Mutating a Minibinder Against a DUF4031 Protein

The target was a DUF4031 domain-containing protein from Actinomycetes: MTVYVDDMRRRANLTGRPARWSHLMADGPYAHDQLMQAALDLGLRPEWIQHEGTHREHFDVTETVRQCAIAAGIAEPISYPRQTGELLARKRITHLDTQETR

The starting design was a 77-residue minibinder: NDFYGYSREEIEDVIRRVRRVLRDPRDSEGLRVIRSILREMLREILDPSSTPEERAEAMANAQLALRLWDRIVRNSQ

Backbone model:
């Protein structure tokens, strides 16, 4: 199973100061647990997770945290928006299969 | 000298540990990235124009990067 971090680097003041933010996500049957473990390894708080329980669940990470994750082998880099979109599409399909909604 | 609730000793310890890493001769792509991050964090910690919030974030990021340095080194053995 693989954890990914994109390179959106969108400027925002989510914490009251300017930073560039990207998405930390995971795929596969253990995606939630792997995402949570990666977040803990990076010093993120579990409650910062966005869209928990959906195929879009992720953490927002600053550029420094993004670079740390890649350097430590915690996450693989992907390109925003194309590879992020391809990942979300795969996760959406997997999420529907596990929901038994067909 | 007030660094957002860090003691002088805590700040000096982080600076000393960062400088030790910056002198370390080991080399890999991951270690180069961590060194680059630590160099930038050290600059922010020492910059008298940094706000207390900026300095505290730099301290937190430096401590994270130091921990991950050790992880990369351990995993390469």
């Amino acid at each position: 199973m693989t954890v990914y971090v994109d390179d959106m680097r969108r400027r925002a003041n989510l914490t009251g100061r300017p930073a560039r933010w990207s998405h930390l996500m995971a795929d596969g049957p253990y995606a939630h647990d792997q995402l949570m473990q990666a977040a803990l390894d990076l010093g993120l708080r579990p409650e910062w997770i966005q869209h928990e329980g959906t195929h879009r669940e992720h953490f927002d990470v600053t550029e420094t945290v993004r670079q740390c994750a890649i350097a430590a082998g915690i996450a693989e880099p992907i390109s925003y928006p194309r590879q992020t979109g391809e990942l979300l599409a795969r996760k959406r399909i997997t999420h529907l299969d596990t929901q038994e909604t067909r | 000298n007030d660094f957002y609730g860090y003691s002088r000793e805590e700040i000096e310890d982080v600076i000393r540990r960062v400088r030790r890493v910056l002198r370390d001769p080991r080399d890999s792509e991951g270690l180069r990235v961590i060194r680059s991050i630590l160099r930038e964090m050290l600059r922010e910690i020492l910059d008298p124009s940094s706000t207390p919030e900026e300095r505290a974030e730099a301290m937190a990021n430096a401590q994270l990067a130091l921990r991950l340095w050790d992880r990369i080194v351990r995993n390469s053995q």

The site centered on the target helix bearing Thr64, Gln67, Cys68, Ala71 and Ala72, together with Arg17, Asp41, Leu42 and Ile74. The binder faced it with Val33, Ile34 and Ile37 from helix 2, and with Glu54, Glu57, Asn61, Leu64, Arg67, Leu68, Arg71 and Ile72 from helix 3. All structures and binding effects described here were computed, and none was measured. Each round made a mutation in the best design so far, called the template.

In round 1, R71H scored below the starting template. The binder's Arg71 had formed a salt bridge with target Asp41 and rested against target Ile74. Histidine is shorter and mostly uncharged, so it probably could not do both, although the variant gave no reliable pose to inspect.

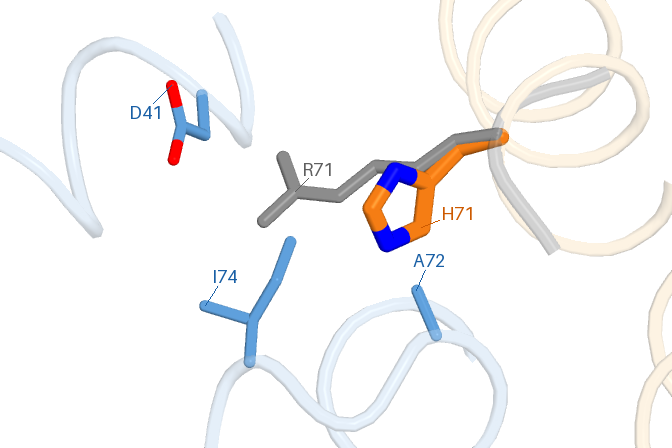
R71H is shown with the old side chain in gray, the new one in orange, and target Asp41, Ala72 and Ile74 in blue. Dashes in these pictures mark polar contacts in a single prediction; the text follows the consensus of the predictions, so the two can differ.

Round 2 tried R71L, which also came out behind in the prediction. Its placement on the target was uncertain. Leucine could in principle offer a nonpolar surface to target Ile74, but it has no charge to pair with Asp41, suggesting that hydrophobicity alone was not enough here.

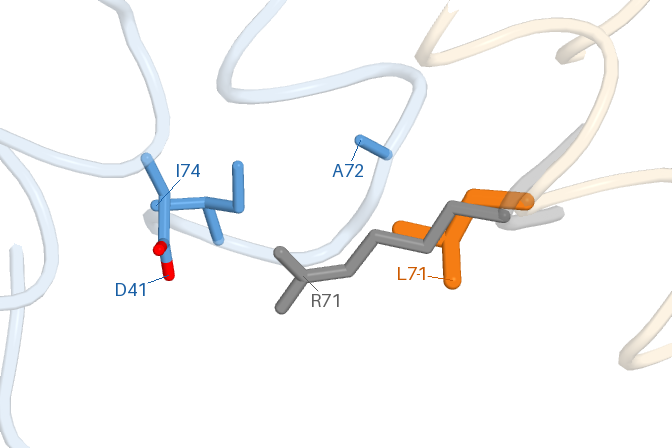
R71L is shown beside target Asp41, Ala72 and Ile74.

With L68F in round 3, the modelled interaction got weaker. The binder's Leu68 had lain against target Cys68 and Ala72, whereas the variant could not be placed with confidence. Such small target side chains let a helix approach closely, perhaps leaving too little room for a rigid aromatic ring.

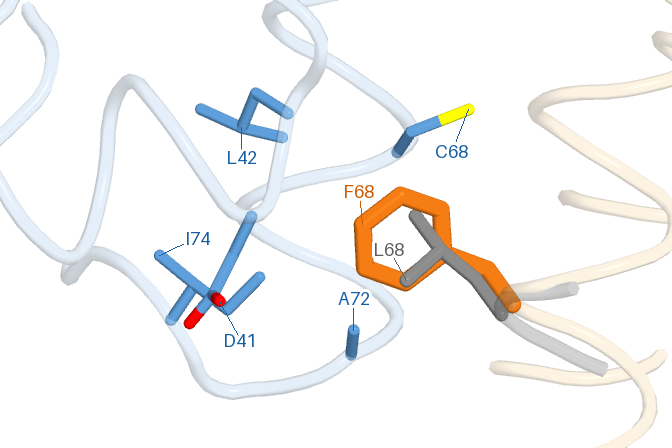
L68F is shown among target Asp41, Leu42, Cys68, Ala72 and Ile74.

The mutation in round 4, I37N, was inferior by the score. Ile37 of binder helix 2 had leaned on target Gln67, and no dependable pose emerged with asparagine. A small polar residue that is less at home in a helix may have compromised both this packing and the binder's own fold.

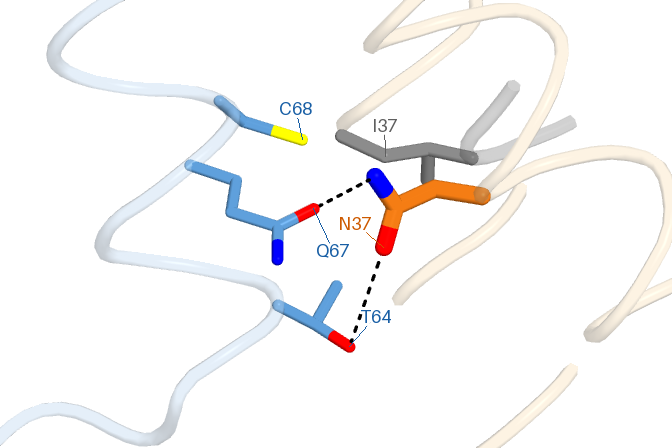
I37N is shown near target Thr64, Gln67 and Cys68.

In round 5, V33A scored about level with the template and was not kept. The binder's Val33 had packed against target Ala71, which the shorter alanine only grazed. That contact apparently contributed little.

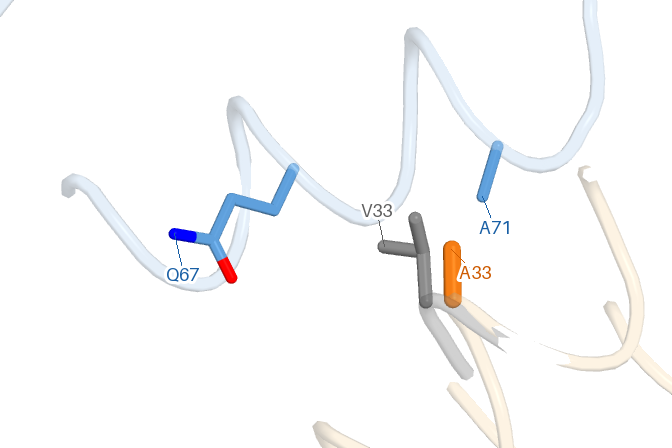
V33A is shown with target Gln67 and Ala71.

Round 6 introduced Y4E, which came out far ahead in the prediction and became the template. Position 4 lay in a loop near the binder's amino terminus, and neither tyrosine nor glutamate made a lasting contact with the target. The contacts therefore did not explain the gain. An effect on the binder's own conformation or charge was possible.

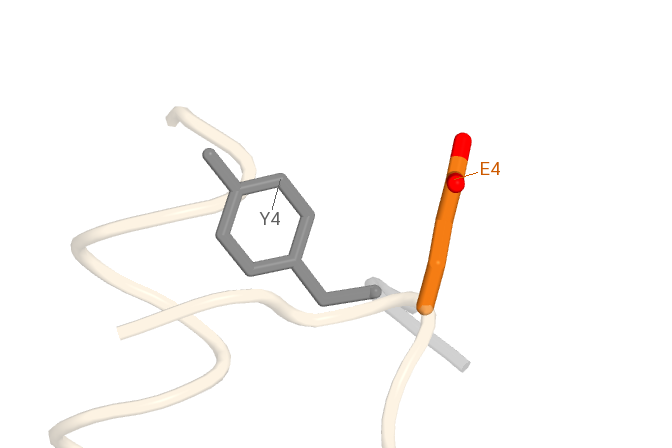
Y4E is shown with no target residue close enough to be drawn.

Round 7 repeated L68F on the template carrying Glu4, and it scored far below that design. Once more, a leucine seated on target Cys68 and Ala72 gave way to a complex of uncertain geometry. A loss on both backgrounds supported the inference that the ring fitted this surface poorly.

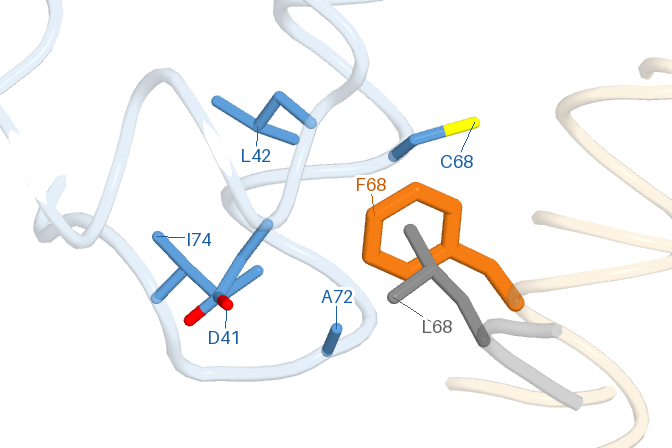
L68F is shown on the Glu4 template with target Asp41, Leu42, Cys68, Ala72 and Ile74.

R71K, in round 8, made the modelled interaction much weaker. Lysine preserved the salt bridge to target Asp41 but lost the packing against target Ile74. Taken with the histidine and leucine variants, this suggested that the position needed both the charge of arginine and the reach and breadth of its side chain.

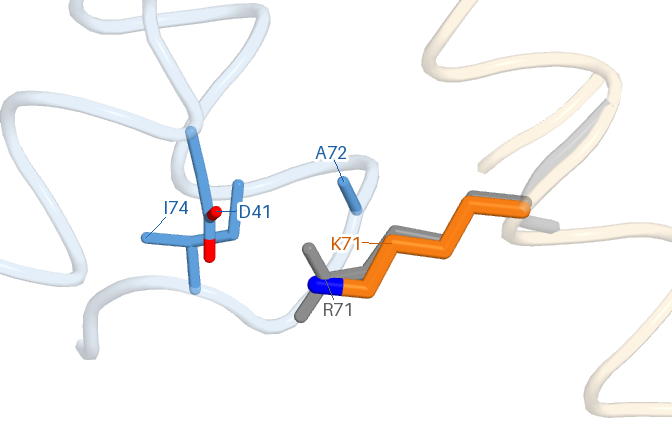
R71K is shown beside target Asp41, Ala72 and Ile74.

In round 9, I34V was far inferior by the score. Ile34 of binder helix 2 had sat against target Ala71, and the valine variant had no well-defined position on the target. Valine is only one carbon smaller, so the result hinted at a tight requirement for filling this space.

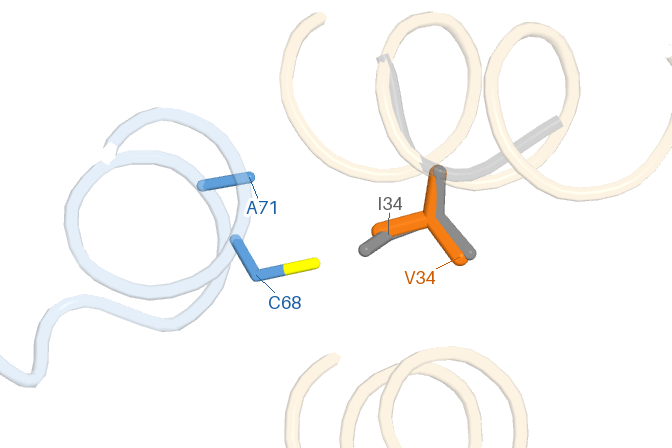
I34V is shown with target Cys68 and Ala71.

Round 10 tested I34Y, which fell far behind in the prediction. Again no trustworthy pose replaced the one in which isoleucine met target Ala71. Tyrosine is bulky and has a polar tip, and since both a smaller and a larger residue lost ground, the particular shape of isoleucine probably mattered.

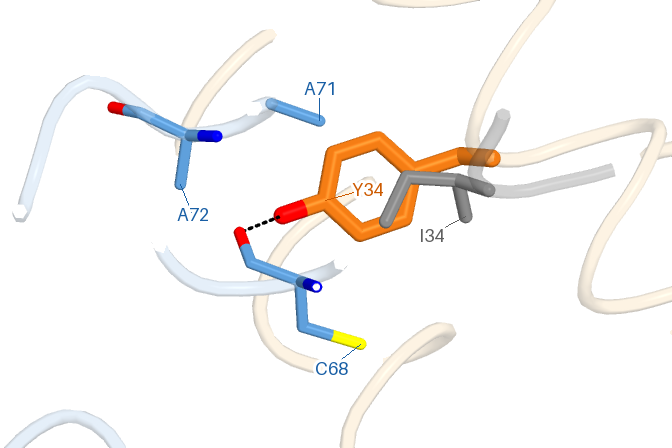
I34Y is shown with target Cys68, Ala71 and Ala72.

With M41K in round 11, the modelled interaction got stronger, and the mutation joined Y4E in the template. Met41 of binder helix 2 had made no consistent target contact, while lysine just reached target Thr64. Elsewhere, binder Glu54 stopped packing against target Arg17. Lysine may have suited the polar edge of the site, though so light a touch hardly accounted for the gain.

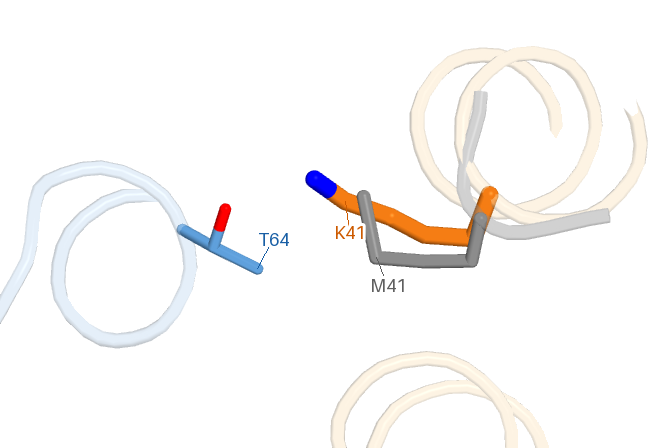
M41K is shown near target Thr64.

Round 12 brought R55K, which scored above the template and was carried forward. This position in binder helix 3 had no persistent contact with the target before or after, and it kept its positive charge. The interface offered no explanation for the improvement.

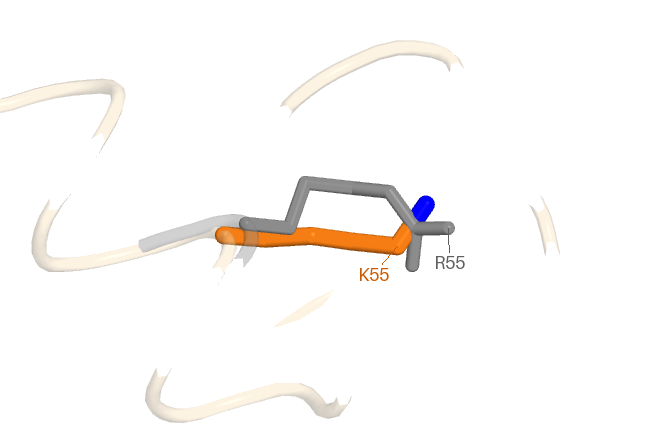
R55K is shown with no target residue near enough to appear.

In round 13, D2G came out behind in the prediction. Neither aspartate nor glycine steadily engaged the target from the binder's amino-terminal loop. The mutation removed a charge and allowed more backbone freedom, but the contacts did not reveal why it lost ground.

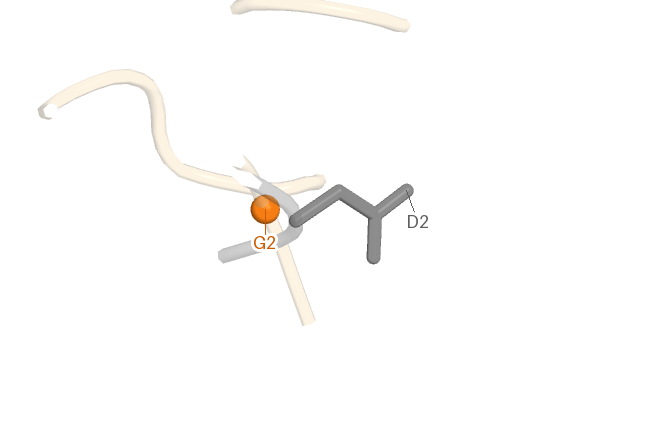
D2G is shown with no target residue within drawing range.

N61D, in round 14, was superior by the score and entered the template. Aspartate on binder helix 3 packed against target Thr64 just as asparagine had, and binder Lys41 now formed a hydrogen bond to that threonine. The new negative charge may have helped to position the lysine. Because N61D was tried only with Lys41 present, their cooperation remained an inference.

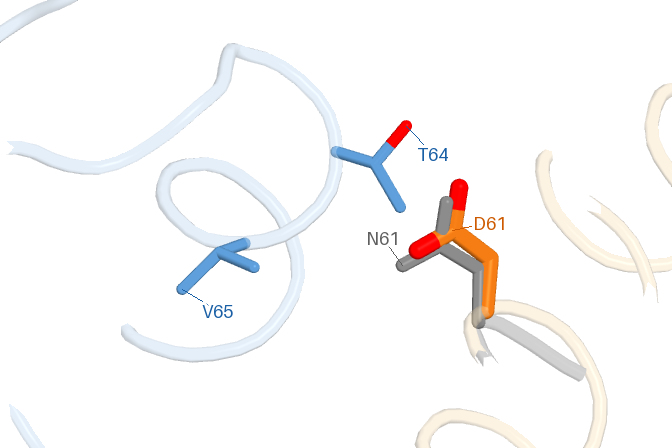
N61D is shown with target Thr64 and Val65.

Round 15 tried V33I, which left the prediction essentially unchanged, so valine stayed. Isoleucine reached target Gln67 as well as Ala71. Binder Ile37 also regained its packing on target Gln67, while binder Ile34 lost a contact it had acquired with target Cys68. These shifts may have offset one another, and as with alanine, position 33 appeared tolerant of a change in size.

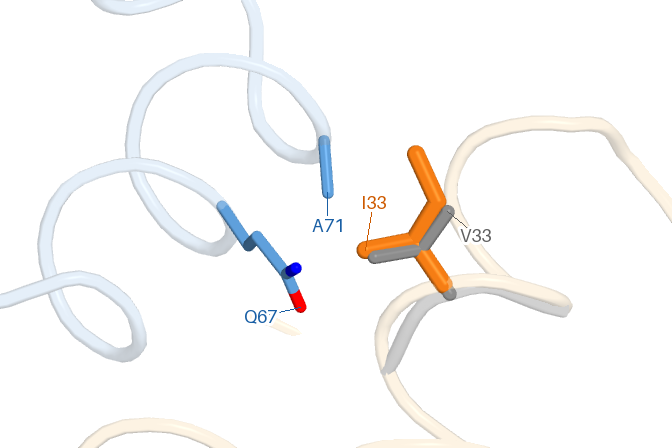
V33I is shown with target Gln67 and Ala71.

In round 16, A65F scored far below the template. Ala65 of binder helix 3 had only brushed target Cys68, and the variant could not be positioned reliably. A light contact need not mean spare room, and the large ring probably crowded the target helix or the binder's own core.

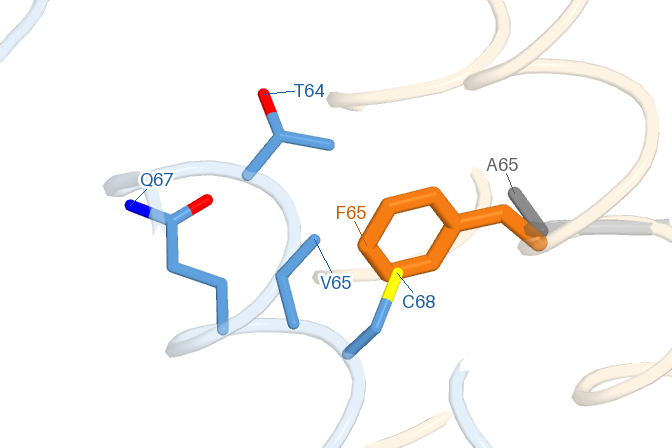
A65F is shown laid onto the earlier design's pose, with target Thr64, Val65, Gln67 and Cys68.

Round 17 returned to D2G, now with Asp61 in the template, and the two designs scored about the same. Binder position 2 again lacked a stable target contact with either residue, leaving the difference from round 13 unexplained. Asp2 was retained.

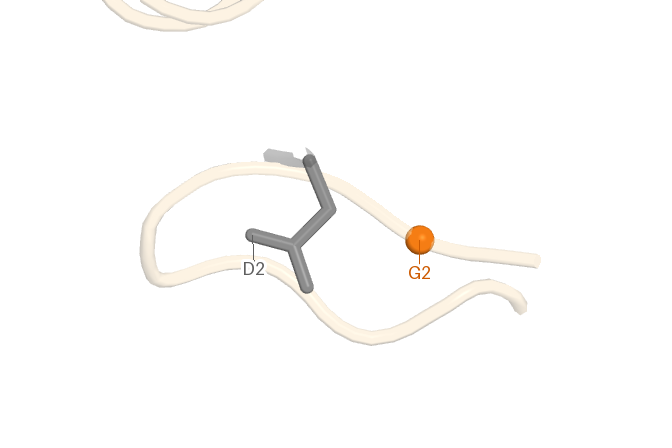
D2G is shown with the old binder laid onto the new pose and no target residue close enough to be drawn.

With R67F in round 18, the modelled interaction became much weaker. In this template, binder Arg67 lightly touched target Asp41, Leu42 and Gly43. Phenylalanine skimmed only Asp41, and binder Ile72 lost its packing on target Ala71. A flexible, positive side chain probably suited the neighborhood of an aspartate better than a nonpolar ring did.

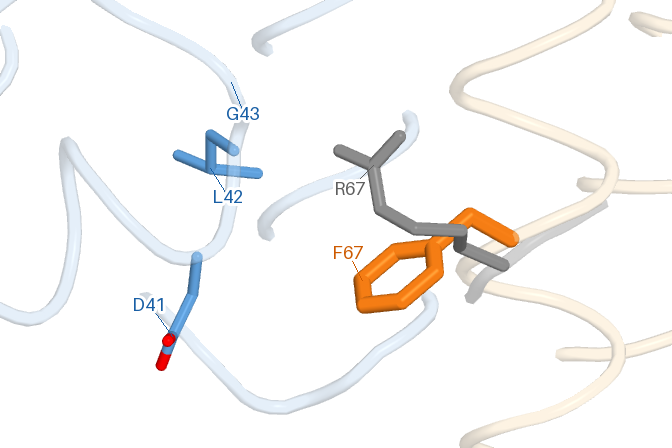
R67F is shown beside target Asp41, Leu42 and Gly43.

In round 19, I72R came out far behind in the prediction. The binder's Ile72 had covered target Ala71 and Ala72, and arginine exchanged this packing for a hydrogen bond to the backbone of Ala71. Binder Arg67 gained a hydrogen bond to the backbone of target Asp41, while binder Ile34 no longer packed against target Cys68. The new polar bonds apparently could not repay the lost nonpolar contact.

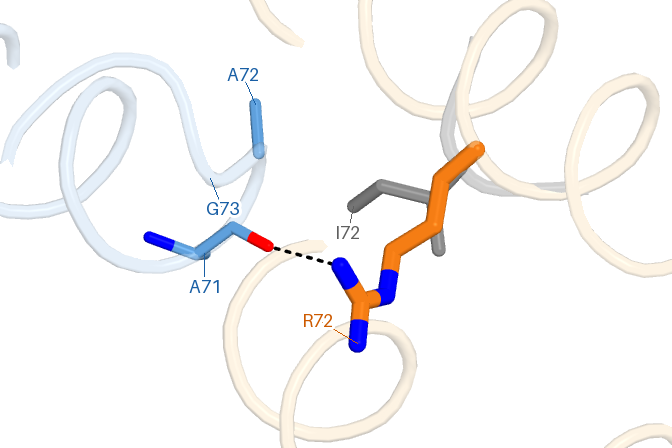
I72R is shown with target Ala71, Ala72 and Gly73.

The best design was Y4E/M41K/R55K/N61D, which scored far above the starting design and had a confidently predicted interface: NDFEGYSREEIEDVIRRVRRVLRDPRDSEGLRVIRSILREKLREILDPSSTPEEKAEAMADAQLALRLWDRIVRNSQ

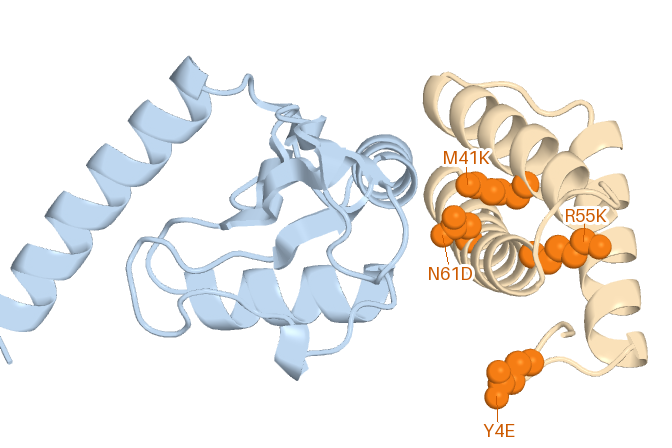
The final complex is shown with the target in pale blue, the binder in pale orange, and the side chains changed by Y4E/M41K/R55K/N61D as orange spheres.

The predictions favored a binder that laid closely fitting aliphatic side chains over target Leu42, Cys68, Ala71 and Ala72. Binder Ile34, Leu68 and Ile72 carried this patch along with Leu64, which was never varied, and the small Ala65 lay beside it. Around the patch, the favored binder residues were charged: Arg71 spanning target Asp41 and Ile74, Arg67 near that same aspartate, and Lys41 and Asp61 meeting at target Thr64. Binder Glu57, also never varied, kept its salt bridge to target Arg17. Glu4 and Lys55 in the binder were preferred for reasons the contacts did not show.

Binder position 33 accepted alanine, valine or isoleucine, and position 37 did better with isoleucine than with asparagine, although its packing on target Gln67 was absent from the final interface. The predictions argued against aromatic rings at binder positions 34, 65, 67 and 68, against shortening Ile34, against trading the packing of Ile72 for a hydrogen bond, and against replacing Arg71, even with lysine.